# Shaping a minibinder against an ArsR family regulator

The target, a DNA-binding transcriptional regulator of the ArsR family: MARAATTSDVFNAIAEPRRRDILMLLRSGDRPVNEVAQALGIPQPGASKHLRVLREVGLVQDRRAGKQRVYGLDASGLRTVHEWTGGFERFWNESFERLDAYLQKLKAERAAGDEPGIDDGAGPSGQESGGWR

The starting minibinder, 77 residues long: SPFPNEPEGILFSIMPEEGDPKLKKQVESLKEQIKDEKENNKNIDKIIDLQLKLTRKSKEYFQSFMKKFKKMIFGNQ

The site is largely helical. The binder's third helix runs along it, from target R110 and L103, past the aromatic F96 and W92, to V81 and H82, with salt bridges flanking the hydrophobic contacts. The binder's first helix also meets target W92 and F96.

All structures and outcomes here are predictions, with no affinity measurements behind them. Each variant makes one or more swaps in the parent, the best binder so far.

## The middle of the site and the target's tail

What does Q to F at position 63 do? It is predicted to be strongly deleterious. Binder Q63, on the third helix, only grazes target N93, yet with phenylalanine the binder cannot be placed reliably. A bulky ring may fit poorly beside this polar neighbour, though there is no dependable structure to show it.

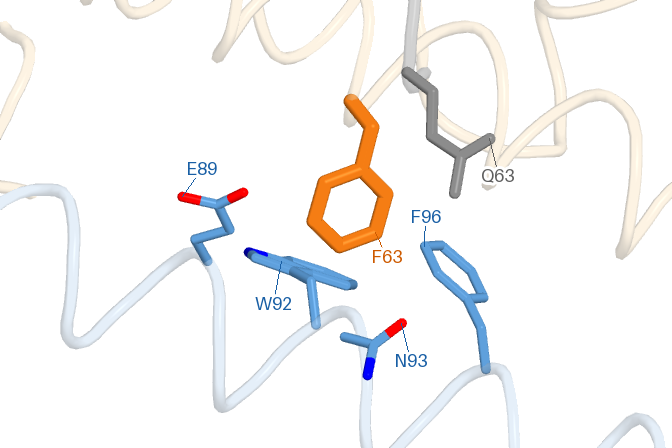
Q to F at position 63, with the old side chain gray, the new one orange and target E89, W92, N93 and F96 blue. The close-ups each come from a single predicted structure, whose polar contacts are dashed; a bond that most other predictions lack is treated as absent in the text.

How does K to E at position 31 fare? It is predicted to improve binding, and this variant becomes the parent. On the second helix, binder K31 has no lasting contact, whereas E31 brushes the target's terminal R133. Reversing the charge plausibly suits that arginine. The binder also repositions, bringing its E8, L11 and F12 against target F88, W84 and W132, respectively.

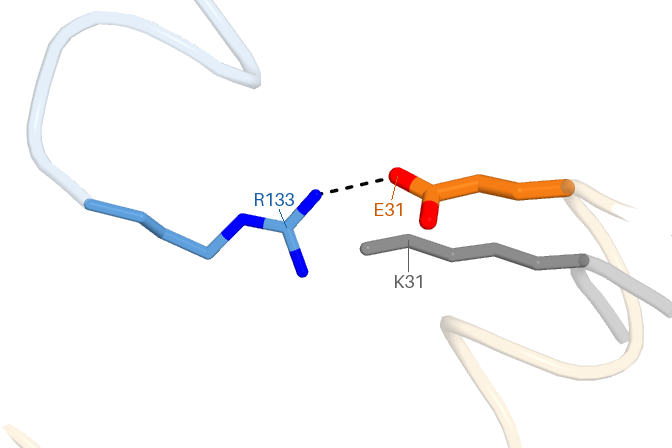
K to E at position 31, with target R133.

## The aromatic patch and the ends of the third helix

What follows from P to A at position 7? The swap is predicted to be neutral and is not kept. Binder P7, early in the first helix, rests against target W84, which alanine hardly reaches. New contacts may compensate: binder F3 meets W84, and binder F12 forms a backbone hydrogen bond with target R133.

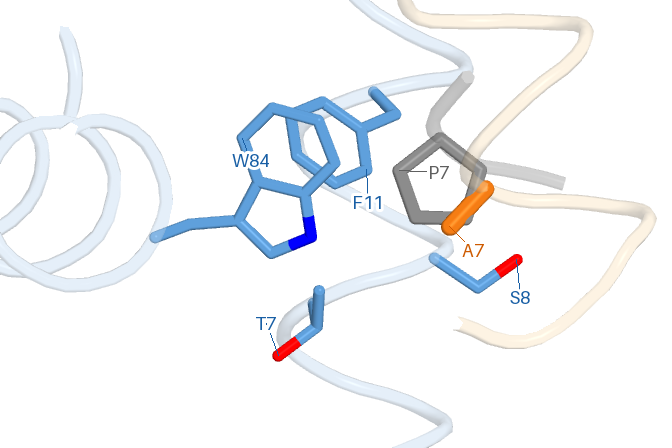
P to A at position 7, with target T7, S8, F11 and W84.

What about F to R at position 74? This variant is expected to be a much weaker binder. At the end of the third helix, binder F74 lies against target V81 and H82 and makes a backbone hydrogen bond with target R27. Arginine holds none of these contacts, and the binder moves. A flexible, charged chain is probably a poor substitute for a ring on this surface.

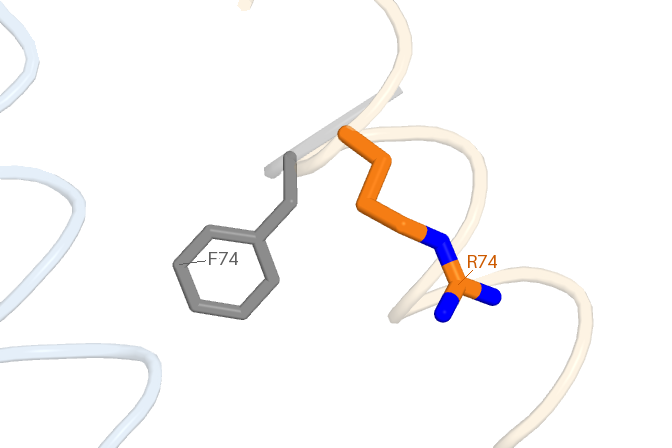
F to R at position 74, with the old binder overlaid on the new pose and no target residue near enough to draw.

How does the interface respond to F to Y at position 62? The swap is predicted to impair binding severely. Binder F62 nestles among target F88, E89, W92, F96 and W132. Tyrosine retains only W92 and F96, and the binder shifts, losing first-helix contacts. The added hydroxyl may be too bulky or too polar for this mostly aromatic pocket.

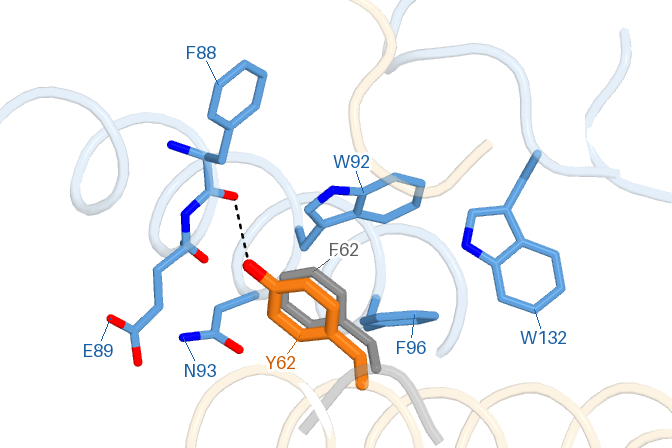
F to Y at position 62, with target F88, E89, W92, N93, F96 and W132.

What happens when F to I at position 3 joins I to R at position 48? The pair is predicted to be highly deleterious. Binder F3, in the opening loop, contacts target F88 and F91, while I3 finds no stable partner. On the third helix, binder R48 still meets target L106 and K107, as I48 does, but the binder sits differently. Lost aromatic packing or a positive charge beside K107 could be responsible; the variant does not separate them.

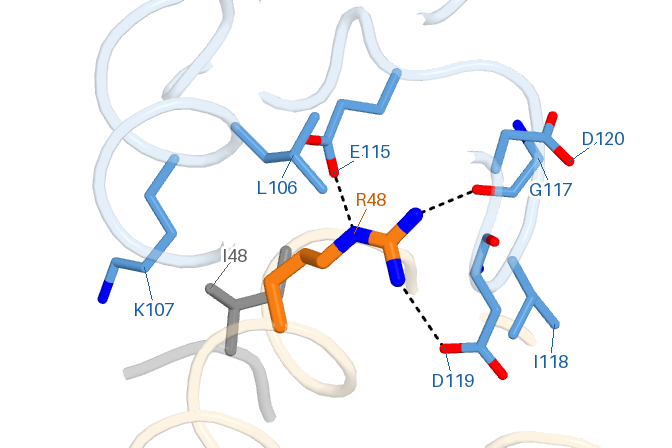
I to R at position 48, with target L106, K107, E115 and G117 through D120.

And F to H at position 12, together with F to D at position 69? Predicted binding is greatly impaired, and no reliable arrangement of the complex emerges. In the parent, binder F12 lies against target G131, W132 and R133, and binder F69 against target F11 and T85. Both swaps put polar groups where hydrophobic rings pack, so either or both could be costly.

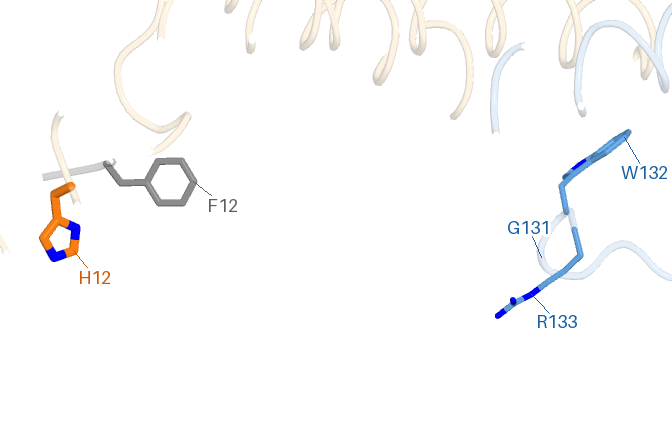
F to H at position 12, with target G131, W132 and R133.

## Around target V81 and T85

What is the effect of K to N at position 70? A far weaker binder is expected. Binder K70 leans on target T85 and forms a salt bridge with target E89. The shorter, uncharged asparagine loses the bridge and only skims T85. The binder shifts and sheds first-helix contacts too, suggesting that the charge pair helps hold it in register.

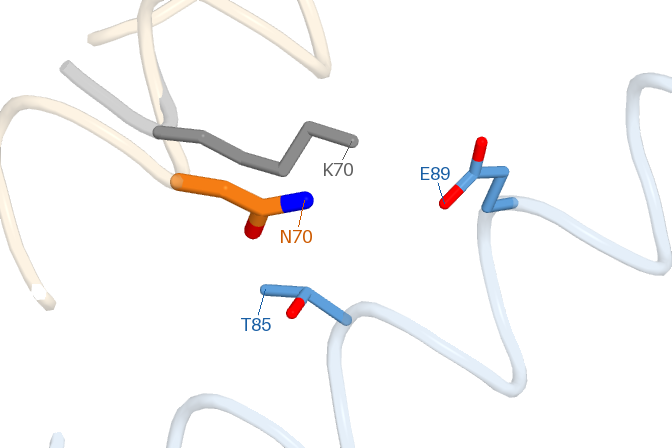
K to N at position 70, with target T85 and E89.

Where does I to Q at position 73 lead? It is predicted to be strongly deleterious. Binder I73 sits loosely among target I14, R20, R27 and V81. Glutamine does pack against V81, but the binder moves and loses contacts with target W132 and R133. A polar amide may be ill suited to this partly hydrophobic corner.

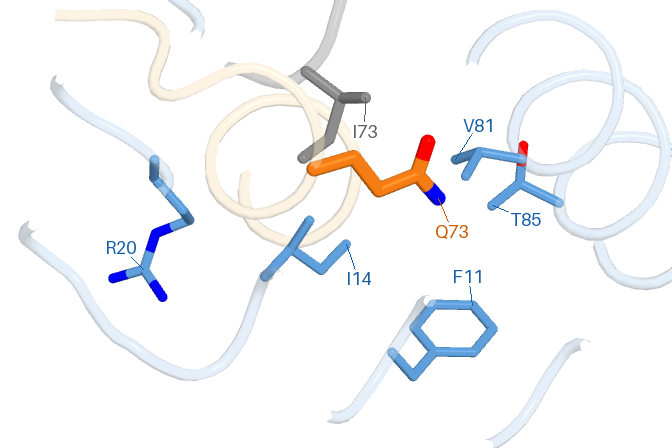
I to Q at position 73, with target F11, I14, R20, V81 and T85.

What does I to M at position 73 do? It is predicted to be beneficial, and M73 joins E31 in the parent. Where isoleucine makes only glancing contacts, methionine settles against target I14, L23 and V81. Binder P7, I10 and L11 also gain contacts, although some others are lost. Glutamine and methionine both reach farther than isoleucine, so their opposite outcomes suggest that the extra length needs to be nonpolar.

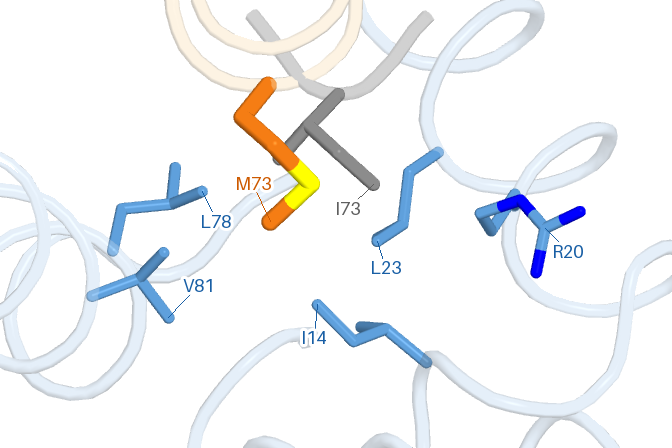
I to M at position 73, with target I14, R20, L23, L78 and V81.

## Along the third helix

How does L to I at position 52 compare? It is predicted to be neutral, so the parent stands. Binder L52 contacts target D100, L103 and Q104, while isoleucine contacts L103 and K107. Both offer a similarly sized hydrophobic group to L103, which may be what matters here.

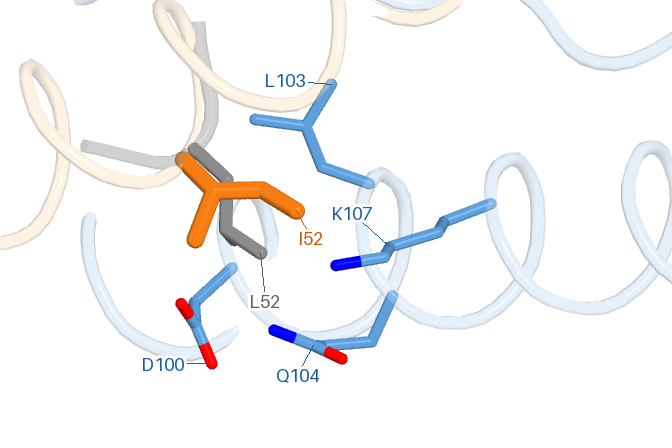
L to I at position 52, with target D100, L103, Q104 and K107.

What comes of K to F at position 71 with N to G at position 76? Predicted binding is essentially unchanged, and neither swap is kept. Binder K71 grazes target R27, whereas F71 rests on target M24. In the binder's closing loop, N76 has no lasting partner and G76 just brushes R27. These contacts may be too peripheral to matter, or their effects may cancel.

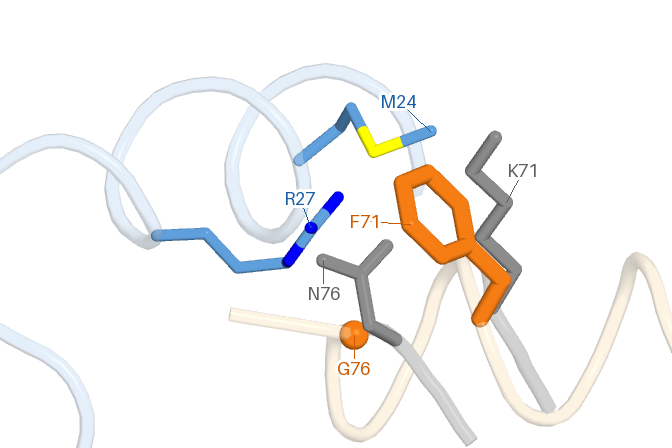
K to F at position 71 and N to G at position 76, with target M24 and R27.

What about S to M at position 58? The swap is predicted to impair binding sharply. Both side chains touch target F96, but with methionine the binder is displaced, and its F12 and M15 lose target W132. The likely explanation is that this position has little room for a long side chain.

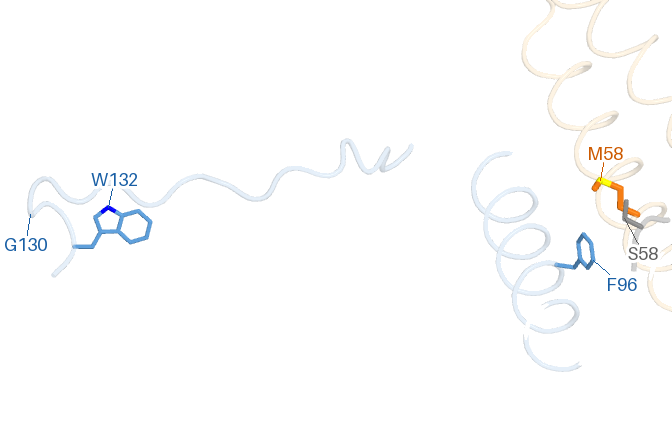
S to M at position 58, with target F96, G130 and W132.

## The first helix and its neighbours

How does I to L at position 10 fare? This variant is expected to be a much weaker binder. Binder I10 contacts target F11, N12 and A15; leucine keeps F11 and N12 but trades A15 for S8. Farther along, binder F12 loses target W92 and binder M15 loses target W132. The side chains are isomers, so the place where they branch seems to matter to how this helix sits.

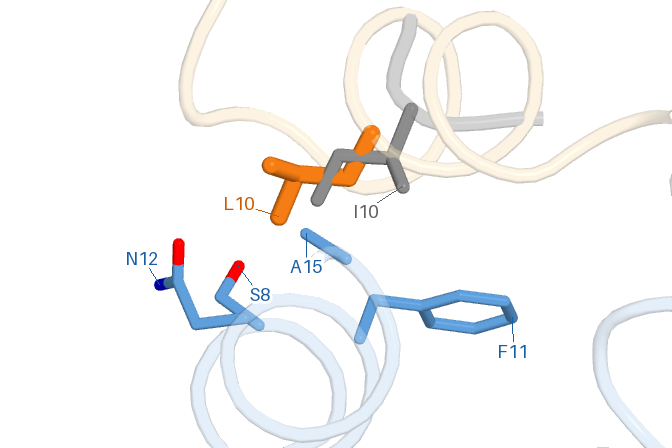
I to L at position 10, with target S8, F11, N12 and A15.

What happens with P to D at position 16 plus L to I at position 52? The pair is predicted to improve binding, and both swaps enter the parent. Binder P16 touches target R133, while D16 has no persistent contact. Binder I52 keeps target L103 but gives up D100 and Q104. Elsewhere, binder N5 gains a backbone hydrogen bond with target N12, and binder I14 and M15 meet target I14 and R133, respectively. Since the swap at 52 is neutral alone, D16 may help by letting the first helix resettle, but it is never tested on its own.

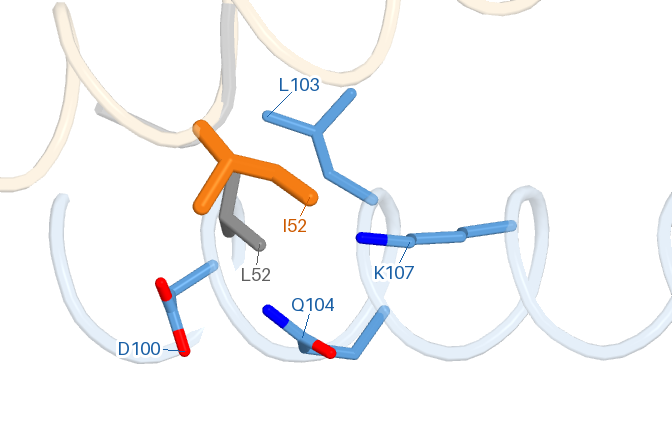
L to I at position 52 in the paired variant, with target D100, L103, Q104 and K107.

What is the effect of E to G at position 8? It is predicted to be neutral and is not carried forward. Binder E8 lies against target W84, F88 and W92 and hydrogen-bonds to W92, whereas glycine only skims W84 and F88. The third helix gains contacts with target R110 and R27, but the contacts do not clearly explain why the loss is tolerated.

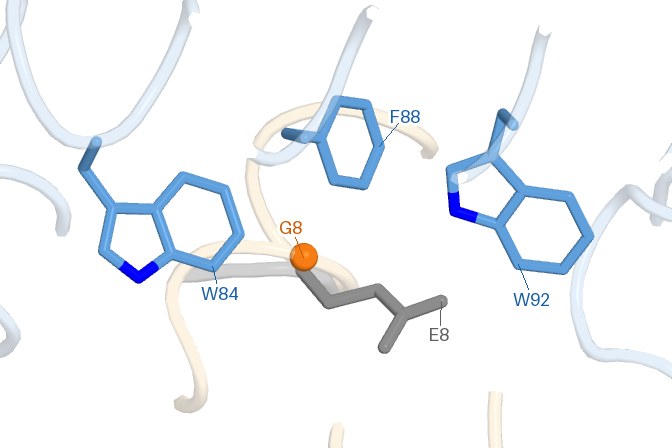
E to G at position 8, with target W84, F88 and W92.

## The whole interface

The best design overall is expected to be a much stronger binder than the start. It carries K to E at position 31, I to M at position 73, P to D at position 16 and L to I at position 52.

Its sequence: SPFPNEPEGILFSIMDEEGDPKLKKQVESLEEQIKDEKENNKNIDKIIDLQIKLTRKSKEYFQSFMKKFKKMMFGNQ

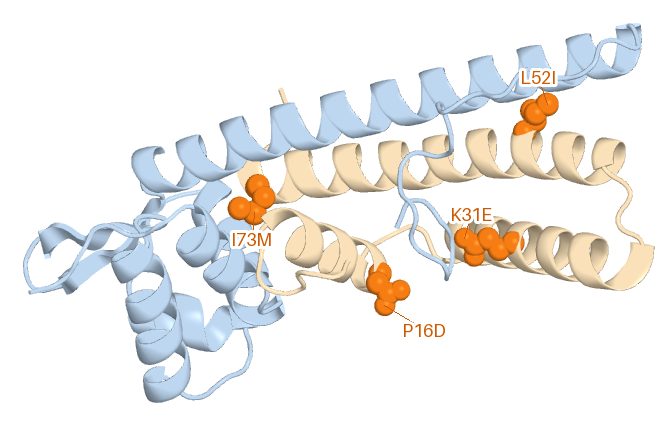
The final complex, with the target pale blue, the binder pale orange and the side chains that differ from the start as orange spheres.

The predictions favor a binder with a closely fitted hydrophobic face. That means phenylalanine at 62 in the target's aromatic pocket, phenylalanine at 74 against target V81 and H82, and a long, nonpolar methionine at 73. Isoleucine is preferred to leucine at 10, and a small side chain to a long one at 58. Binder F12 and F69 also look worth keeping, although they are only tested together.

Around that face, the predictions favor complementary polar groups: lysine at 70 for target E89, glutamate at 31 for target R133, and glutamine at 63 for target N93. In the final model, the charged pairs form salt bridges and the glutamine makes a hydrogen bond. Aspartate at 16 is favored alongside isoleucine at 52, and positions 7, 8, 52, 71 and 76 tolerate the swaps tried. The changes the predictions argue against are added polarity at 62, 73 or 74, added bulk at 58 or 63, and loss of the positive charge at 70.